# Shaping a minibinder for a bacterial peroxidase

This site on a peroxidase from Candidatus Acetothermia bacterium mixes oily and aromatic side chains with charged ones. A binder has to shield the oily surface from water without leaving buried charges unpaired. All structures and outcomes here come from computation, not from experiment.

The target sequence: MAWIRVVDEADADGDLRACYSRIRSARGKVANIMKVHSLHPAAMEAHLDLYRTILFGPSGLSRQEGELLATAVSAFNGCAYCVRHHAAALRAHVKDEDLVAAIVSNPGTAPLGTRERAMVSYARTLTLTPDKTTEADVTRLREAGFADEEILSIALIVGYFNFVNRIALGLGVQATDGEVAGYRY

The starting binder, 68 residues long: NKEEELEKKYQEYLWYYMQQEKKAGKSMLVNEKLAKKVLEALVKEFDLSEEEKEYIKELMRLDINRPF

In silico complex, binder last:
């Protein structure tokens, strides 16, 4: 599961049990990336709030665009756990197996349209060399047709999946077969 | 196009109902109960074809089944 102690749902009490119960009642399962927070239930709750706000709040982006960013960031970071999850979700939206495979292999060279390429290019710089980000990167997003509200959402989504990727990689979070198989669409 | 506009409407209604759940002290994550409320509200306000209803149901299934 992970390289640190994880308190599973069956053994949870207090604030942790309450947090797990809220996740289960909403989704029917708890992903391992959430369980790895088990020793810090307040952080688990805060993470969940951030996730809900960024991914489901007003963004101006389609679900497919959000999953593209999630997949691309995870591929750039080499986070196999995260790629497995987000590629499955992206595949449900894209319906083009060759394109999804190209994005997973190398998002930077995948055959994307202009709008999608701009997002992925920004995600690459902000993920791999964040200190090289300049105003020109934001200008290119505007030139590709993104409004400032959408540009903020792109930055937030990229930042969020970098946060998740680093936790998953840094603590050795492993997916179980049942964890990903629940995305049969 | 039609699907893009419909997805935008779906996202707006979903977020509204998620915020209502939060105000009531409940989970803000998408589940079948919340999705049913969203679908009912969209059907009540818009004249949706059967194809459009099925498209929204597909979007809901994807959102319910996200990683966490």
């Amino acid at each position: 599961m992970a390289w640190i102690r994880v308190v599973d749902e069956a053994d949870a009490d207090g604030d942790l049990r309450a947090c797990y119960s809220r996740i289960r009642s909403a989704r029917g399962k708890v992903a391992n990336i959430m369980k790895v927070h088990s020793l810090h239930p307040a952080a688990m709750e805060a993470h969940l709030d951030l996730y809900r706000t960024i991914l489901f709040g007003p963004s101006g982006l389609s679900r497919q665009e959000g999953e593209l960013l999630a997949t691309a960031v995870s591929a750039f970071n080499g986070c196999a756990y995260c790629v497995r999850h987000h590629a499955a979700a992206l595949r449900a939206h894209v319906k083009d197996e060759d394109l999804v495979a190209a994005i997973v292999s190398n998002p930077g060279t995948a055959p994307l349209g202009t709008r999608e390429r701009a997002m992925v290019s920004y995600a690459r710089t902000l993920t791999l060399t964040p200190d090289k980000t300049t105003e020109a990167d934001v200008t290119r997003l505007r030139e590709a047709g993104f409004a400032d509200e959408e540009i903020l959402s792109i930055a937030l989504i990229v930042g969020y999946f970098n946060f998740v990727n680093r936790i998953a990689l840094g603590l050795g979070v492993q997916a179980t077969d049942g964890e990903v198989a629940g995305y049969r669409y | 196009n039609k699907e893009e506009e419909l997805e935008k409407k779906y996202q707006e209604y979903l977020w509204y109902y998620m915020q209502q759940e939060k105000k009531a002290g409940k989970s803000m994550l998408v589940n079948e109960k919340l999705a049913k409320k969203v679908l009912e509200a969209l059907v009540k306000e818009f004249d949706l074809s059967e194809e459009e209803k099925e498209y929204i149901k597909e979007l809901m299934r994807l959102d319910i089944n996200r990683p966490f």

Each variant is built from the current lead, initially this starting design, and compared with it. All changes are in the binder.

1. Would E to D at position 7, L to M at 62 and D to E at 63 likely loosen the binder's hold? The original residues touch target S62/R63, A92/H93/Y185 and F56/R63, respectively. Yes, the predicted loss is large, and no reliable bound arrangement emerges. Even conservative changes alter reach and shape, though none can be singled out here.

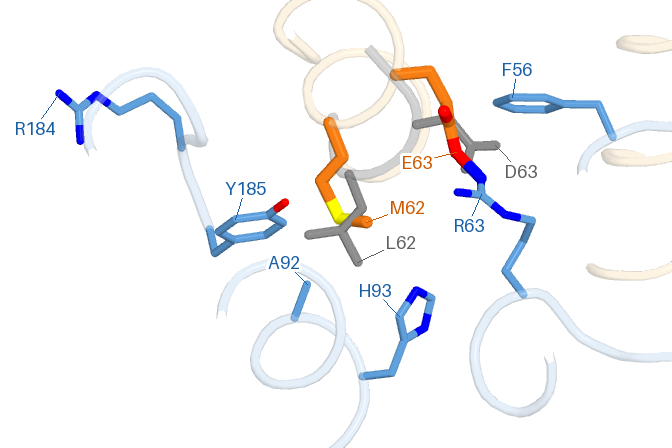
L to M at 62 and D to E at 63, with old side chains gray, new ones orange and target residues, including F56, R63 and H93, blue. Only one of the repeated predictions is pictured each time, with dashes for its possible hydrogen bonds; the text follows the consensus of the predictions, so the two can differ.

2. Do M to Y at position 28, L to A at 29 and D to R at 63 help, hurt or leave affinity alone? M28 and L29 touch target R52, L29 also meets target I23 and A26, and D63 pairs with target R63. They hurt predicted affinity badly, leaving no dependable complex. Repulsion between the two arginines may contribute.

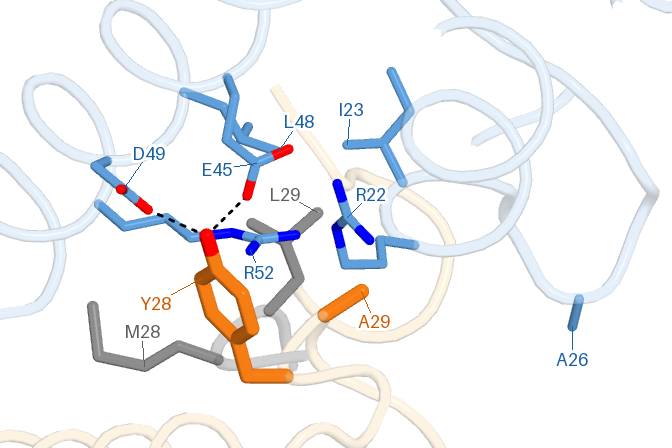
M to Y at 28 and L to A at 29, near target I23, A26 and R52.

3. How is binding affected by Q to E at position 19, M to E at 28 and N to T at 31? Q19 has no lasting contact, while M28 touches target R52 and N31 target A26. Predicted binding improves, making this the current lead. E19 forms a salt bridge with target R52, E28 makes a backbone hydrogen bond with it, and T31 stays against target A26. Binder K22 also pairs with target D49. Better charge matching plausibly explains the combined gain.

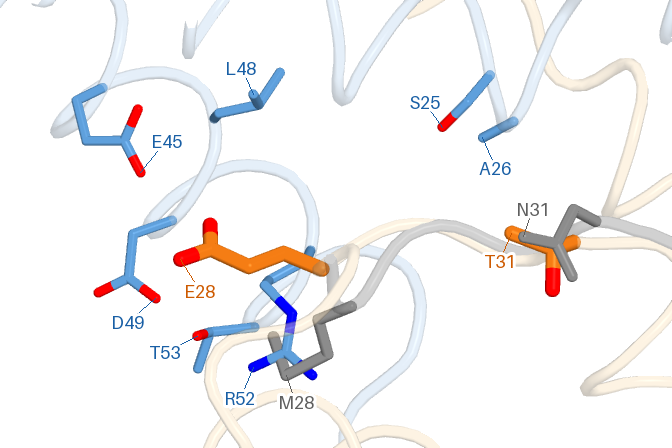
M to E at 28 and N to T at 31, near target A26, D49 and R52.

4. Does Y to F at position 55, a third-helix residue without steady target contact, make a weaker binder? It is predicted to be far stronger, in fact, and becomes the current lead. F55 also lacks steady contact, but binder R66 gains a hydrogen bond to the backbone of target L55, and binder F68 trades packing against target Y81, H85 and H86 for R27. Removing the hydroxyl may reposition the binder's tail, though the contacts do not show how.

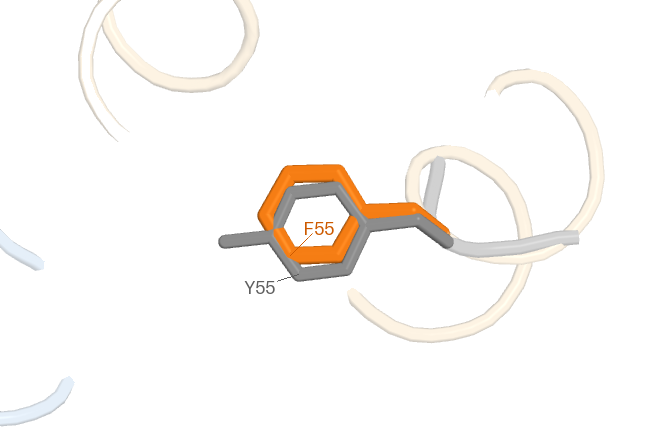
Y to F at 55, with no target residue close enough to draw.

5. Would Q to S at position 11, E to D at 19 and E to N at 28 compromise the hold? Q11 hydrogen-bonds to the backbone of target L61, while E19 and E28 now pair with target R52 and R22. Yes, severely, by prediction. Those links disappear, and the shorter side chains' new hydrogen bonds, S11 to target R63 and N28 to target D49, apparently cannot compensate.

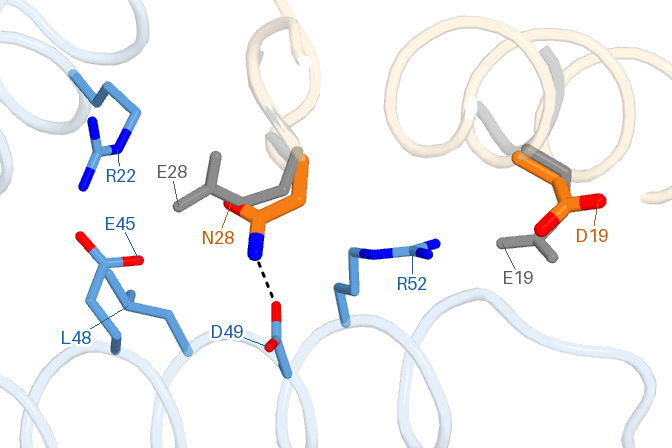
E to D at 19 and E to N at 28, near target R22, D49 and R52.

6. Is D to T at position 63 enhancing, neutral or detrimental? This third-helix aspartate rests against target F56 and pairs with target R63. Strongly detrimental to computed affinity. Threonine still touches target F56 but cannot form the salt bridge, suggesting that the charge matters.

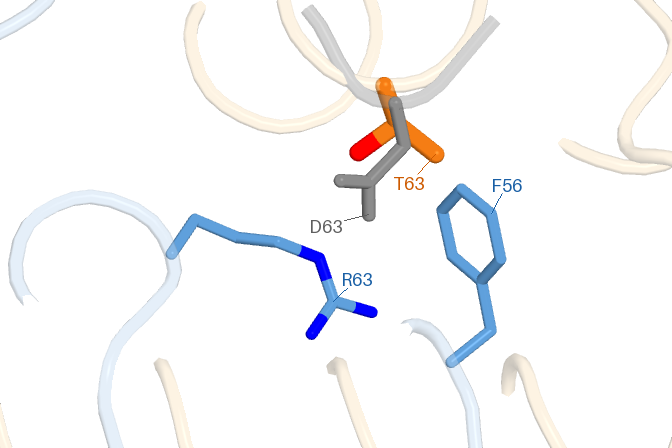
D to T at 63, beside target F56 and R63.

7. What happens to binding with E to T at position 28 and P to I at 67? E28 contacts target R22 and R52, and P67 lies against target H85, H86 and A89. Predicted binding weakens. T28 keeps target R52 but loses the R22 salt bridge, while I67 exchanges target A89 for Y183. Either the lost charge or the loss of proline's rigidity could be responsible.

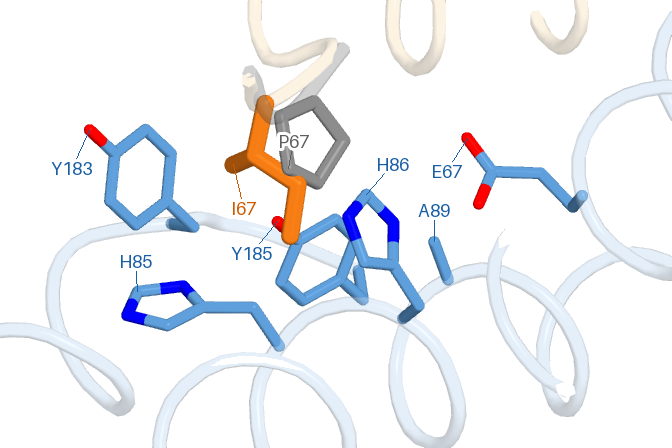
P to I at 67, near target H85, H86, A89 and Y183.

8. Does D to F at position 63, beside target F56 and R63, make a weaker binder? Yes, a much weaker one in the model. The ring touches both residues, but the salt bridge is gone. As with threonine, packing seems a poor substitute for charge pairing.

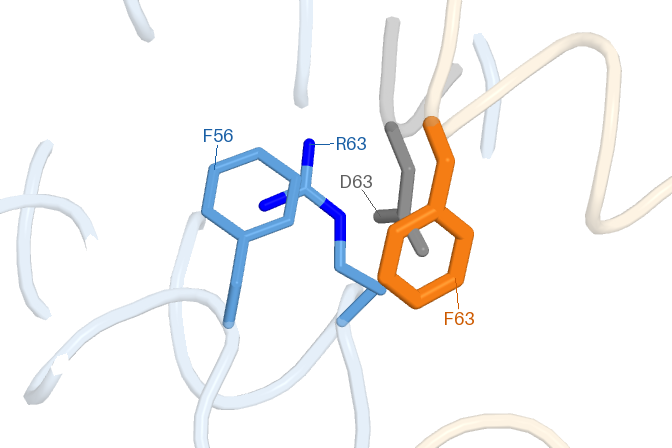
D to F at 63, beside target F56 and R63.

9. Would E to R at position 12 and E to N at 58 loosen the hold? E12 has no regular target partner, while E58 forms a salt bridge with target K95. Unlikely: the hold is predicted to tighten, and this becomes the current lead. Neither new residue keeps in contact with the target. Binder E28 no longer sits near the like charge of target E45, but the contacts offer no clear explanation.

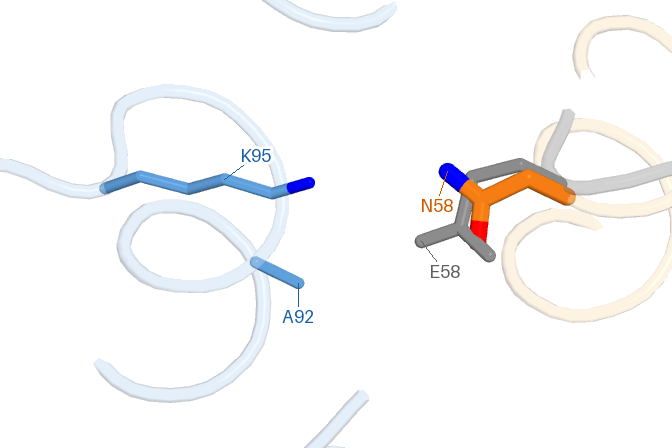
E to N at 58, near target A92 and K95.

10. Are D to Q at position 63 and I to W at 64 helpful, neutral or harmful? D63 pairs with target R63, and I64 makes a backbone hydrogen bond with target R27. Very harmful to predicted binding, with no convincing placement of the binder. Lost charge, tryptophan's bulk or both may be the cause.

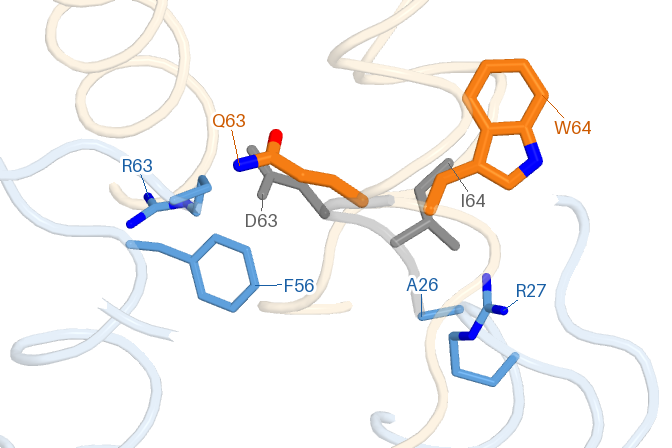
D to Q at 63 and I to W at 64, near target R27, F56 and R63.

11. How does binding respond to D to E at position 63 and R to F at 66? D63 pairs with target R63, while R66 pairs with target E67 and hydrogen-bonds to target R27, Y51 and L55. Modelled binding falls sharply. E63 preserves its salt bridge. F66 packs against target Y51, L55, E67, H86 and F161 but keeps only the R27 hydrogen bond, so arginine's lost polar contacts are the likelier cause.

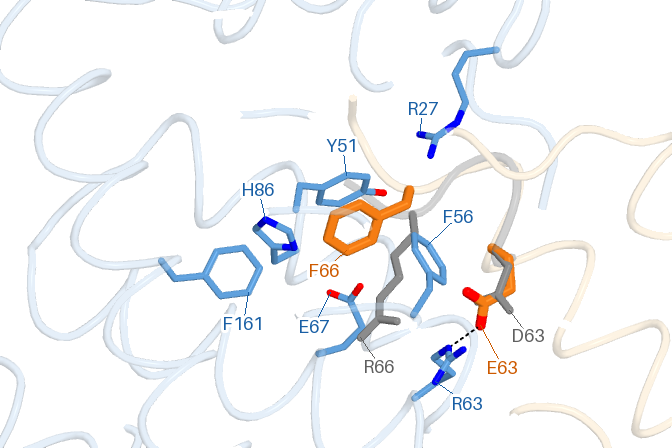
D to E at 63 and R to F at 66, near target Y51, R63 and E67.

12. Do E to D at position 28 and D to S at 63 weaken the binder? The original acids pair with target R22 and R63, respectively. Yes, it is predicted to be far weaker. D28 bridges to both target R22 and R52, but S63 only grazes target F56. That points toward position 63, although binder K22 also loses its pairing with target D49.

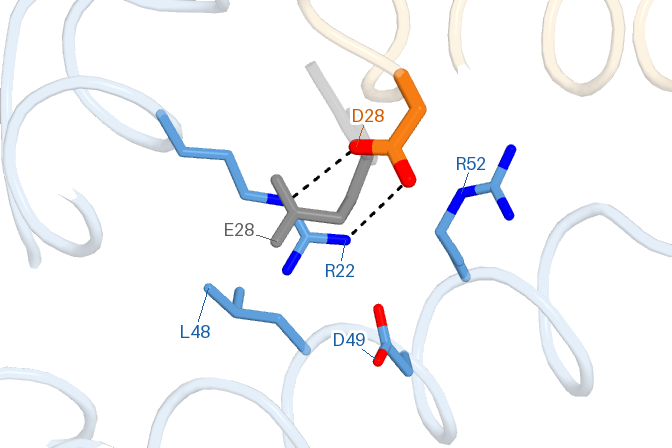
E to D at 28, near target R22, D49 and R52.

13. Would E to D at position 7, S to A at 27 and F to V at 68 compromise the hold? E7 contacts target S62 and R63, S27 brushes target R22 and A26, and F68 nestles among target R27, I33, M34, L48 and Y51. Yes, the expected loss is large. D7 loses the hydrogen bond to target R63's backbone, A27 has no steady contact, and V68 gives up target R27 and L48 while gaining V164. The smaller side chains may simply reach too little.

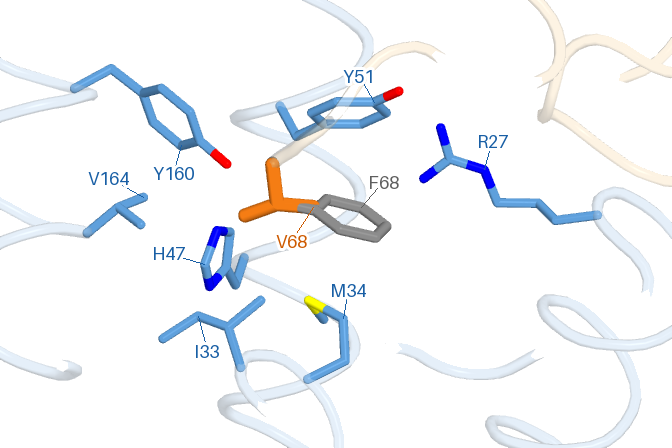
F to V at 68, near target I33, M34, Y51 and V164.

14. Are L to K at position 14, I to P at 64 and R to Q at 66 enhancing, neutral or detrimental? Their original partners include target F56, R27 and E67, respectively. Strongly detrimental by prediction, with no trustworthy bound structure. Charge against an aromatic patch, proline in a helix and a missing salt bridge are all plausible causes.

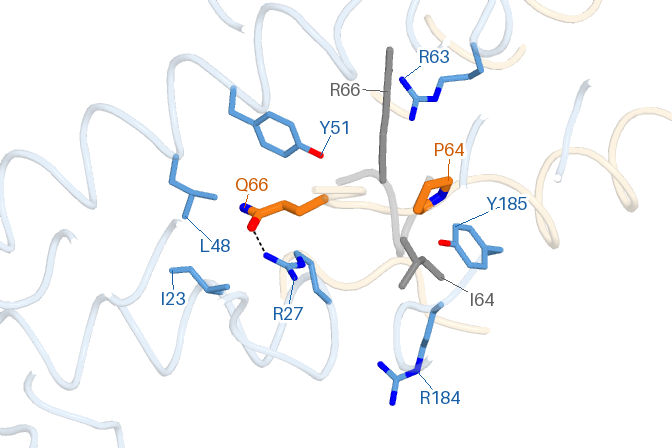
I to P at 64 and R to Q at 66, near target R27, Y51 and R63.

15. How is binding affected by L to A at position 29, a loop residue touching target I23, A26 and Y51? Predicted binding drops steeply. Alanine reaches only target A26, and binder L14 and T31 lose contacts too. Leucine's bulk probably helps seat this loop.

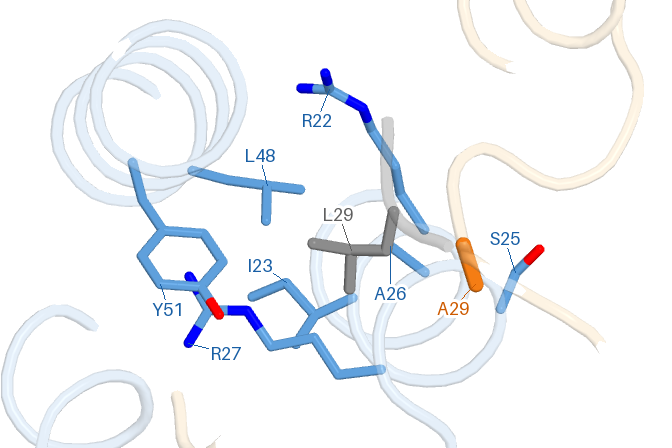
L to A at 29, near target I23, A26 and Y51.

16. Do L to F at position 62, N to E at 65 and R to I at 66 make a weaker binder? L62 touches target H93 and Y185, N65 touches target Y183, and R66 pairs with target E67. Yes, far weaker in the prediction. F62 adds target A92 and E65 pairs with target R184, but I66 retains only a backbone hydrogen bond to target R27. Losing the arginine's network probably outweighs those additions.

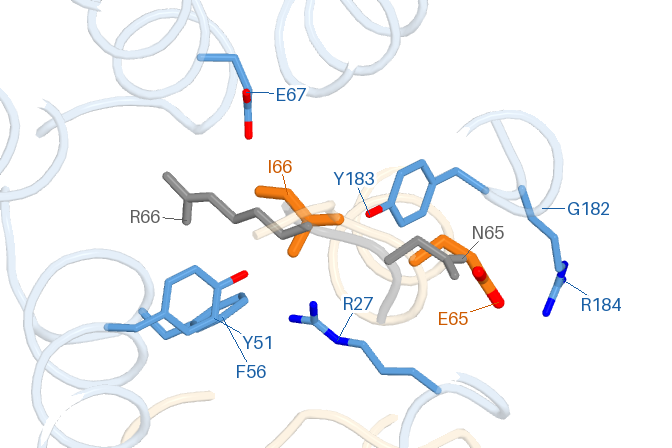
N to E at 65 and R to I at 66, near target R27, E67, Y183 and R184.

The best design is variant 9, which also carries the changes from variants 3 and 4 and is predicted to bind far better than the start.

Its sequence: NKEEELEKKYQRYLWYYMEQEKKAGKSELVTEKLAKKVLEALVKEFDLSEEEKEFIKNLMRLDINRPF

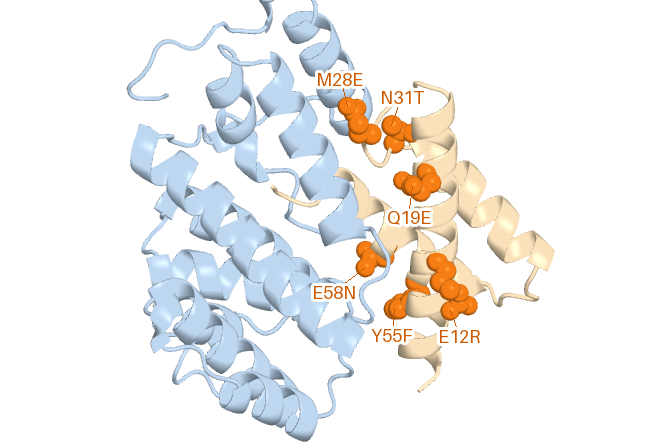
The final complex, with the target pale blue, the binder pale orange and side chains that differ from the start as orange spheres.

The predictions favor a binder that combines oily packing with matched charges. The clearest preferences are aspartate at binder position 63, facing target R63, and leucine at 29, against target I23, A26 and Y51. Combined changes also support arginine at 66 for target E67, glutamates at 19 and 28 for target R52 and R22, and a large aromatic at 68. Binder L14, W15, M18 and V30 cover target F56, though none is tested alone.

Away from the interface, the predictions favor phenylalanine over tyrosine at binder position 55, and R12 together with N58. They argue against removing the charge at 63 or 66 or trimming the oily side chains at 29 and probably 68, even when new contacts appear elsewhere.